The target was a bacterial PIN domain-containing protein, and the binder was a nanobody (VHH). The site lay mainly along the target's C-terminal loop, with contributions from its N-terminus, a strand and nearby helices.

Target sequence: MKFLLDTHAFIWLNSSPEKLSARVRGHCEQGTDRFYLSLVSPWEMQIKRQLGKLSYDPINDQLVRANLDRNNINLLPISLVHVEQLAQLPMHHRDPFDRMLVAQAQIEGMTLITADTALAPYDVAILW

Starting nanobody: EVQLLESGGGEVQPGGSLRLSCAASGFNFSQWPMSWYRQAPGKQREWVSVIHQDGSTNYAESVKGRFTISRDNAKNTLYLQMSSLRAEDTAVYYCAKIQYVNDRPPESDVAYWGQGTLVTVKP

Here is the predicted structure of the unmutated complex.
Amino acid sequence: MKFLLDTHAFIWLNSSPEKLSARVRGHCEQGTDRFYLSLVSPWEMQIKRQLGKLSYDPINDQLVRANLDRNNINLLPISLVHVEQLAQLPMHHRDPFDRMLVAQAQIEGMTLITADTALAPYDVAILW
Amino acid sequence: EVQLLESGGGEVQPGGSLRLSCAASGFNFSQWPMSWYRQAPGKQREWVSVIHQDGSTNYAESVKGRFTISRDNAKNTLYLQMSSLRAEDTAVYYCAKIQYVNDRPPESDVAYWGQGTLVTVKP
């Protein structure tokens, strides 16, 4: 299966894996699935760092690049088709980063890895 | 609008076979886990089998080796091939669209239920 990590799931995978569900950890250990990280997540992390809401610098620490390589995570760029898909999303909530992740998961046929139950109303399958 | 329409239920002798179908519409069928559940008269609804987006499957122990779940993404159809049927397999069988990837999805994982199709195995 193809899985798209949300920002928290990516952070926890590398720093606090006990916060991941047992099902998420099981899929990571099997090695039969493909994992993706959207560029939206490093972008969100940089914004939160600059606002003092994140305790580490993922770009300066090379944490994102190193963790992508270590965990065989594919980087998913943002395309115009992903941006256009936002217009089709119902307004269940307002977080622009989460809405882009949902749009990308829909276009790319991915299952979203998230603990956030606010995303369940979207037309996207979830692993947690 | 999501629709799940089960068919293929009926009466069968012990040891017989049936194939259940579930025609799905109103969502992107290939992107969702799908499951079968059943409810025998006077009993709680129980999980039977799941098939994931990648075609991987899991089964309740009571049906393992006798039932086969499959999907045809081109036809938006879920199947349950039942063989070596027993009297205890008599139940209403439900197709379900599942919200979460889970090898043994509880009813709380069900996003949408079908209306069910009755299977009767004559004693």

All structures and binding effects described here were computed, and none was measured. Numbering is sequential along each chain and follows no antibody scheme.

In the starting model, the binder's CDR3 ran alongside the target's C-terminal loop, with Q99 and V101 forming main-chain hydrogen bonds to target I126. In CDR1, W32 rested on target D123, V124 and A125, while Q53 and D54 of CDR2 met target M1. Each mutant carried one substitution and was compared with the parent sequence, meaning the best design up to that point.

## Mutant 1: position 97

Changing K to L at position 97, at the base of CDR3, decreased predicted affinity, and lysine stayed. The lysine had only grazed target D123, yet the leucine mutant could not be placed reliably on the target. A positive charge near that aspartate may have mattered more than so light a contact suggested.

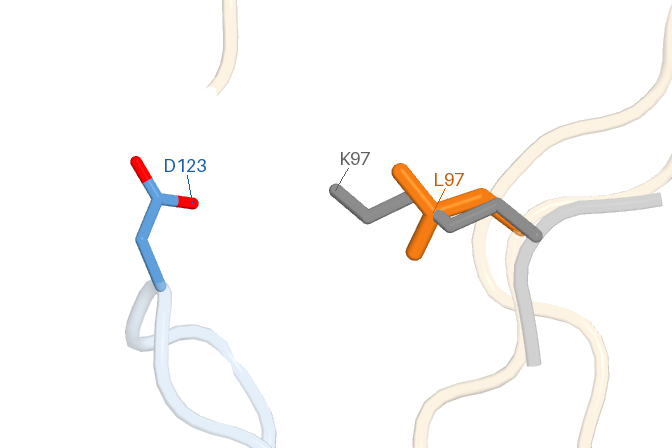
K to L at position 97, with the old side chain in gray, the new one in orange and target D123 in blue. The close-ups each come from a single predicted structure, whose polar contacts are dashed; only those that persist from model to model count as bonds in the text.

## Mutant 2: position 101

V to T at position 101 in CDR3 was predicted to destabilize the complex and was dropped. Valine had nestled against target M1 and L127 while its backbone paired with I126. Threonine gave no dependable binding mode. The two side chains are nearly the same shape, so the likely cost was placing a hydroxyl among nonpolar neighbors.

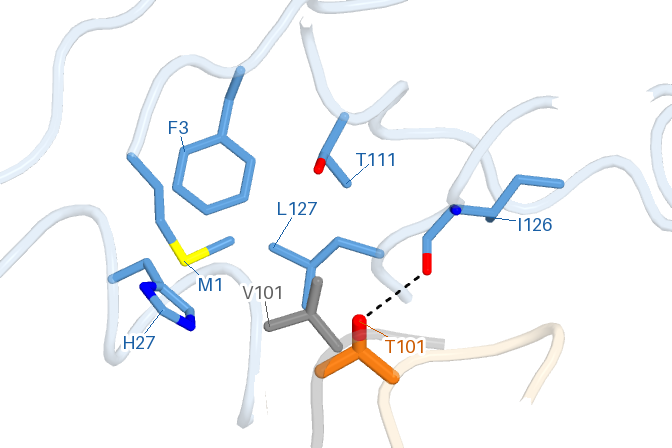
V to T at position 101, among target M1, T111, I126 and L127.

## Mutant 3: position 102

The substitution of N to Y at position 102 in CDR3 brought a predicted loss, leaving the parent sequence unchanged. Asparagine had leaned on R23 in a target helix, whereas with tyrosine the binder's placement became uncertain. Aromatic rings can stack on arginine, but this one may have been too bulky for the spot.

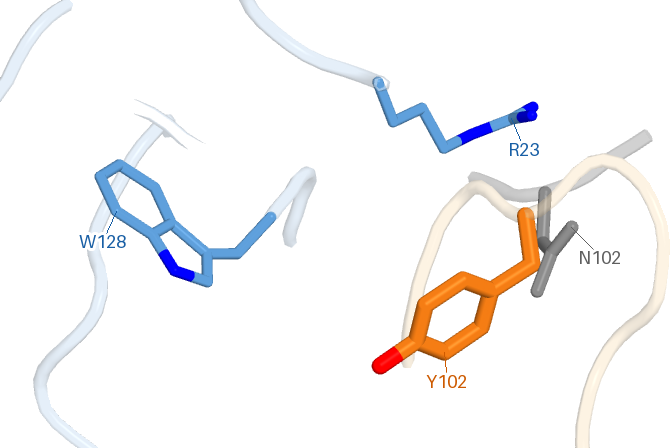
N to Y at position 102, with target R23 and W128.

## Mutant 4: position 32

With W to H at position 32 in CDR1, predicted affinity increased, and this mutant became the parent sequence. Tryptophan had lain across target D123, V124 and A125. Histidine kept the packing against V124 and A125 and hydrogen-bonded to D123, and binder N28 gained a hydrogen bond to the same aspartate. The smaller, more polar ring plausibly left room for other binder residues to reach the carboxylate.

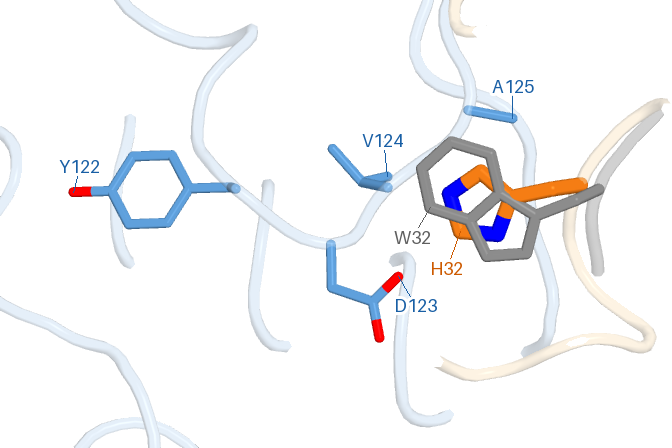
W to H at position 32, beside target Y122, D123, V124 and A125.

## Mutant 5: position 31

Next door in CDR1, Q to Y at position 31 decreased predicted affinity and was not kept. Both residues hydrogen-bonded to the backbone of target Q106, but tyrosine traded glutamine's contact with G109 for packing against Q106 and D123. The slimmer side chain may have fitted better over the glycine, although the contacts did not clearly explain the result.

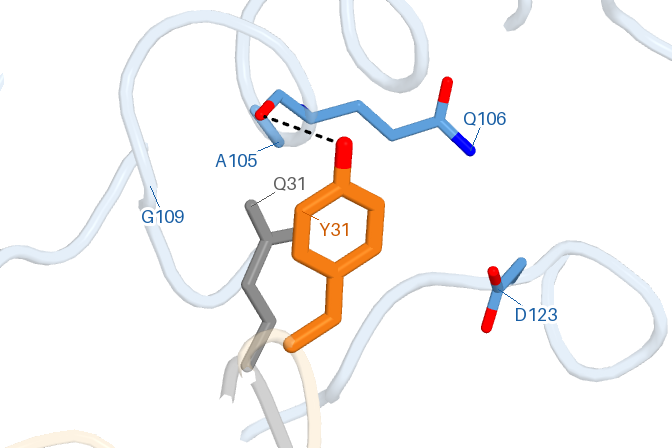
Q to Y at position 31, near target A105, Q106, G109 and D123.

## Mutant 6: position 100

Y to L at position 100 in CDR3 produced a large predicted loss, so tyrosine remained. Its ring had covered target I126, and with leucine the model settled on no reliable arrangement. Hydrophobic character alone was apparently a poor replacement for a broad aromatic face.

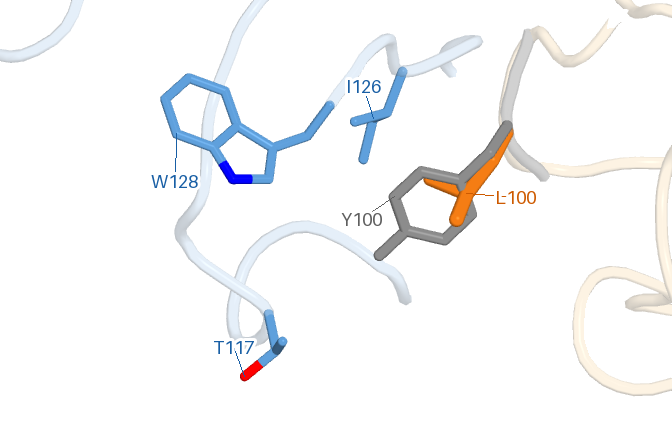
Y to L at position 100, with target T117, I126 and W128.

## Mutant 7: position 33

Changing P to E at position 33 in CDR1 was predicted to destabilize the complex greatly, and proline was retained. Proline had only brushed target A125, and the glutamate mutant had no well-defined placement. So slight a contact hardly explained the result. Proline may have held the loop in shape, or a charge may have been unwelcome beside the nonpolar alanine.

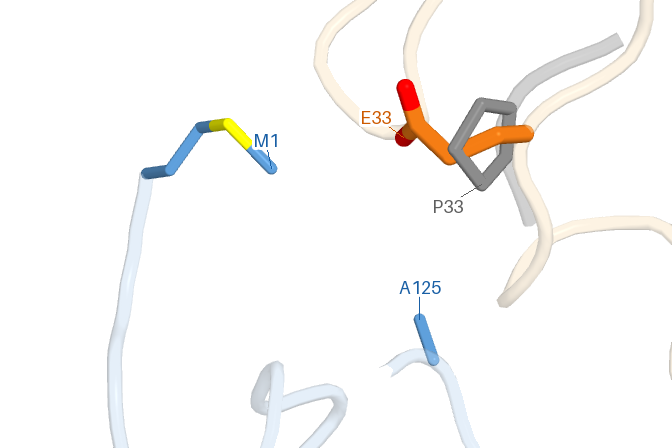
P to E at position 33, near target M1 and A125.

## Mutant 8: position 102

N to Y at position 102, now in the parent sequence carrying H32, sharply decreased predicted affinity and was again set aside. As before, asparagine's contact with target R23 gave way to an uncertain complex. The change in CDR1 had evidently not made a large ring acceptable here.

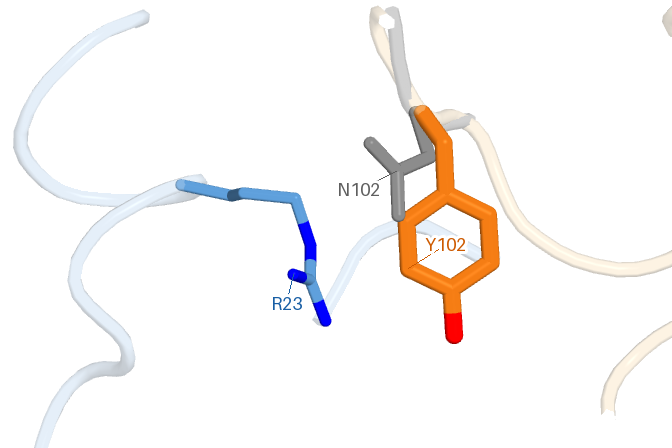
N to Y at position 102, beside target R23.

## Mutant 9: position 102

At the same site, N to E at position 102 gave a large predicted loss and was discarded. Glutamate could in principle have paired with target R23, against which asparagine had rested, but no trustworthy binding mode emerged. Its extra length or the cost of desolvating its charge may have outweighed the attraction.

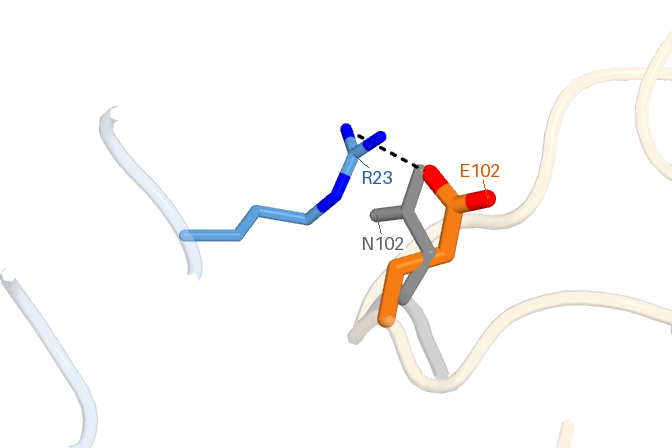
N to E at position 102, with target R23.

## Mutant 10: position 99

Q to Y at position 99 in CDR3 was predicted to destabilize the complex severely, so glutamine stayed. It had touched target A120, hydrogen-bonded to the backbone of V124 and paired its own main chain with I126. The tyrosine mutant could not be positioned with confidence. A rigid ring probably could not reproduce the amide's bond and may have disturbed the backbone pairing.

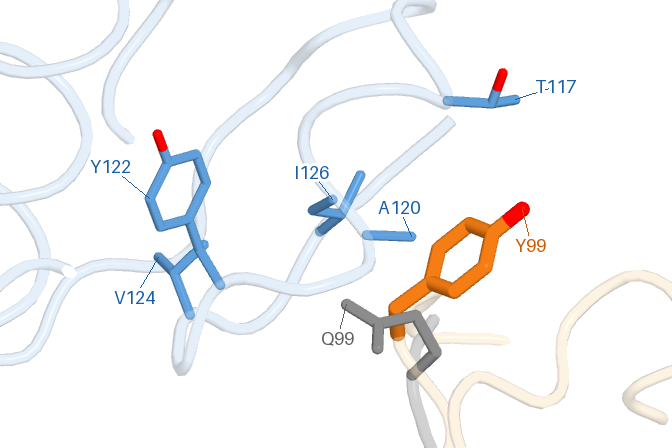
Q to Y at position 99, among target A120, Y122, V124 and I126.

## Mutant 11: position 102

After N to I at position 102, predicted affinity decreased steeply, and the parent sequence stood. Asparagine had lain against target R23, while isoleucine left the binding mode unresolved. Isoleucine is fairly close in size, so its branched shape or lack of polarity beside a charged residue was the likelier problem.

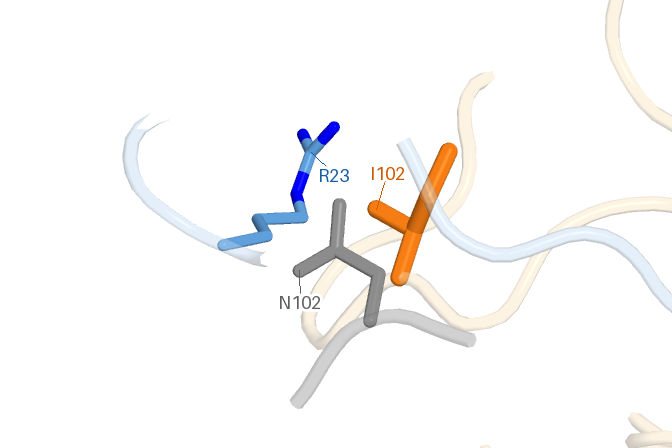
N to I at position 102, next to target R23.

## Mutant 12: position 101

V to S at position 101 led to a large predicted loss and was not carried forward. Valine had bridged target M1 and L127, with its backbone bonded to I126, and serine yielded no credible arrangement. Together with the threonine result, this suggested a need for nonpolar bulk beside the backbone pairing.

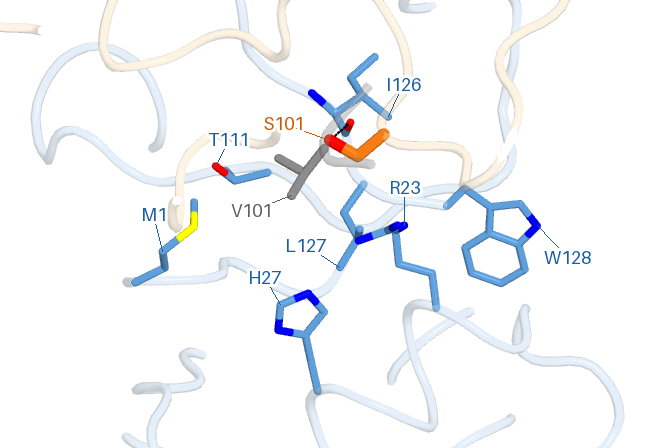
V to S at position 101, with target residues including M1, T111, I126 and L127.

## Mutant 13: position 52

In CDR2, H to M at position 52 was predicted to stabilize the complex and joined H32 in the parent sequence. Both residues lay against target M1, so no new partner accounted for the difference. A flexible, nonpolar methionine may simply have fitted the target's methionine better than a polar ring did.

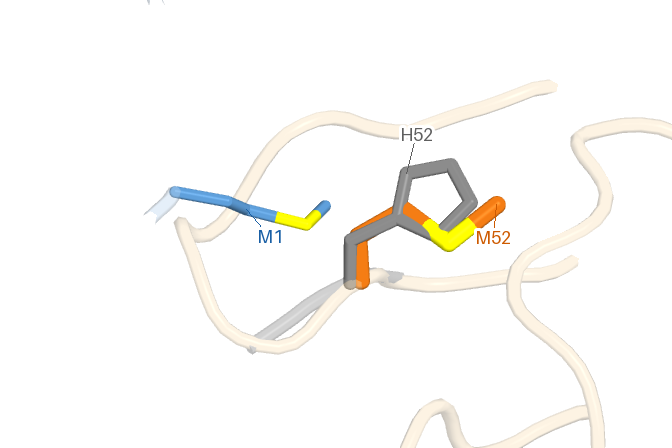
H to M at position 52, beside target M1.

## Mutant 14: position 28

N to R at position 28 in CDR1 gave a predicted gain and was carried forward with H32 and M52. Asparagine had hydrogen-bonded to target D123 through both backbone and side chain. Arginine kept the backbone bond, formed a salt bridge with D123, and packed against both that residue and Q106. Its charge and longer reach probably both helped.

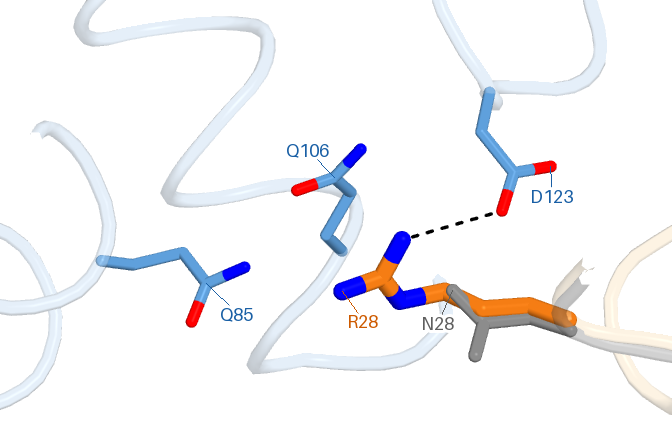
N to R at position 28, with target Q85, Q106 and D123.

## Mutant 15: position 102

Substituting N to D at position 102 decreased predicted affinity, and asparagine was kept. Aspartate preserved the packing against target R23 and added a salt bridge to it, but binder V101 lost contact with target T111. The new ion pair may have drawn CDR3 away from a better fit, a possible cost of matching charges one residue at a time.

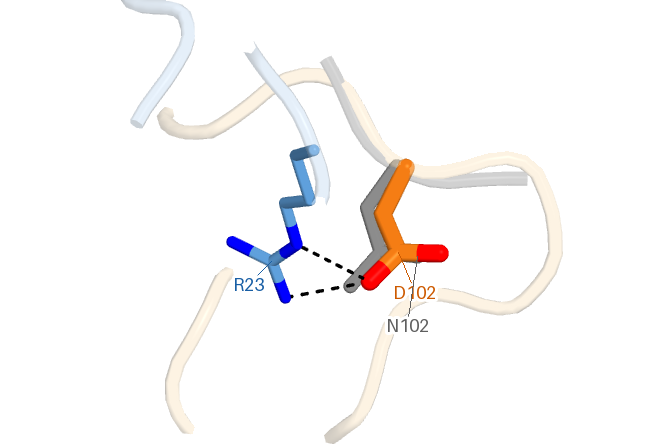
N to D at position 102, alongside target R23.

## Mutant 16: position 100

Y to I at position 100 was predicted to destabilize the complex and was left out. Isoleucine still met target I126, as tyrosine had, but the neighboring binder V101 lost its contacts with target M1 and T111. Taken with the leucine result, this suggested that the aromatic ring helped seat the adjoining stretch of CDR3.

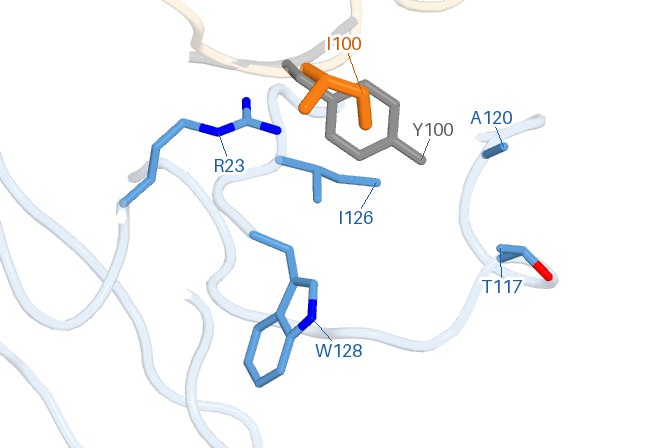
Y to I at position 100, near target T117, A120, I126 and W128.

## Mutant 17: position 32

H to W at position 32, which restored the starting residue, caused a large predicted loss, so histidine stayed. Tryptophan matched histidine's hydrogen bond to target D123 and its contacts with V124 and A125, and also pressed against D123 itself. However, binder K97 lost the salt bridge it made with D123 in the parent sequence. Histidine's advantage therefore seemed to lie less in its own hydrogen bond than in leaving the aspartate accessible.

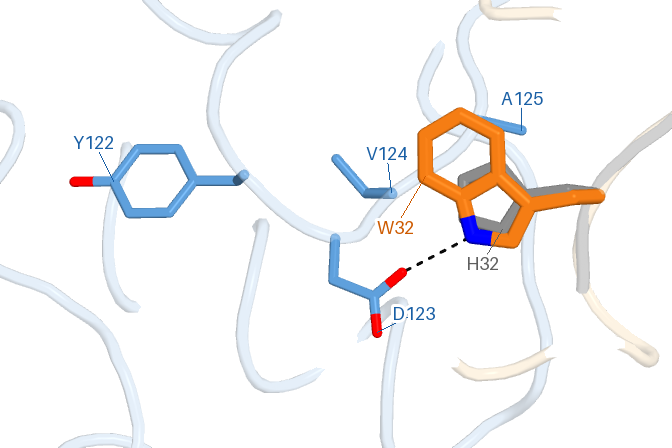
H to W at position 32, with target Y122, D123, V124 and A125.

## What the target wants from a binder

The best design was mutant 14, which combined N to R at position 28, W to H at position 32 and H to M at position 52. It showed a large predicted gain over the start, and its interface was modelled with confidence.

Final nanobody: EVQLLESGGGEVQPGGSLRLSCAASGFRFSQHPMSWYRQAPGKQREWVSVIMQDGSTNYAESVKGRFTISRDNAKNTLYLQMSSLRAEDTAVYYCAKIQYVNDRPPESDVAYWGQGTLVTVKP

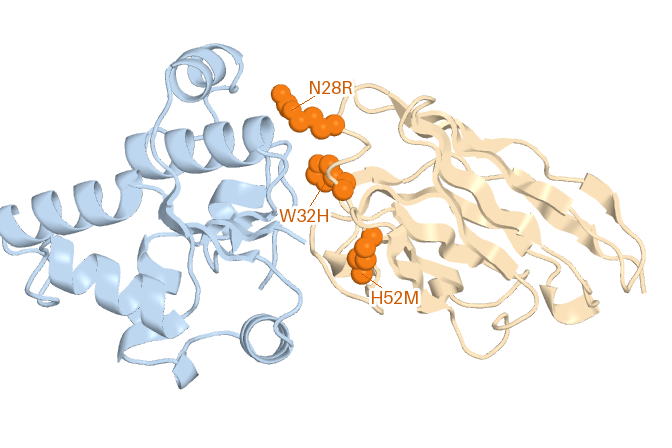
The final complex, with the target in pale blue, the binder in pale orange and the side chains that differ from the start as orange spheres.

The predictions favored a CDR3 that paired its backbone with target I126 through binder positions 99 and 101. They preferred glutamine at 99 to reach the backbone of target V124, an aromatic ring at 100 over I126, and nonpolar valine at 101 against M1, T111 and L127. At binder position 102, beside target R23, the short, neutral asparagine outranked every alternative tried.

Around target D123, the predictions favored positive and polar partners: binder R28 and K97 for salt bridges, and a compact histidine at 32. They also preferred glutamine at 31 against target G109, proline at 33, and methionine at 52 against target M1. Binder Q53 hydrogen-bonded to target T111 but was never varied.

The choices to avoid, by these predictions, were tyrosine at binder positions 31, 99 or 102, tryptophan at 32, branched aliphatic residues at 97, 100 or 102, and a hydroxyl at 101. Acidic residues were also disfavored at 33 and 102, even where one formed a salt bridge with target R23.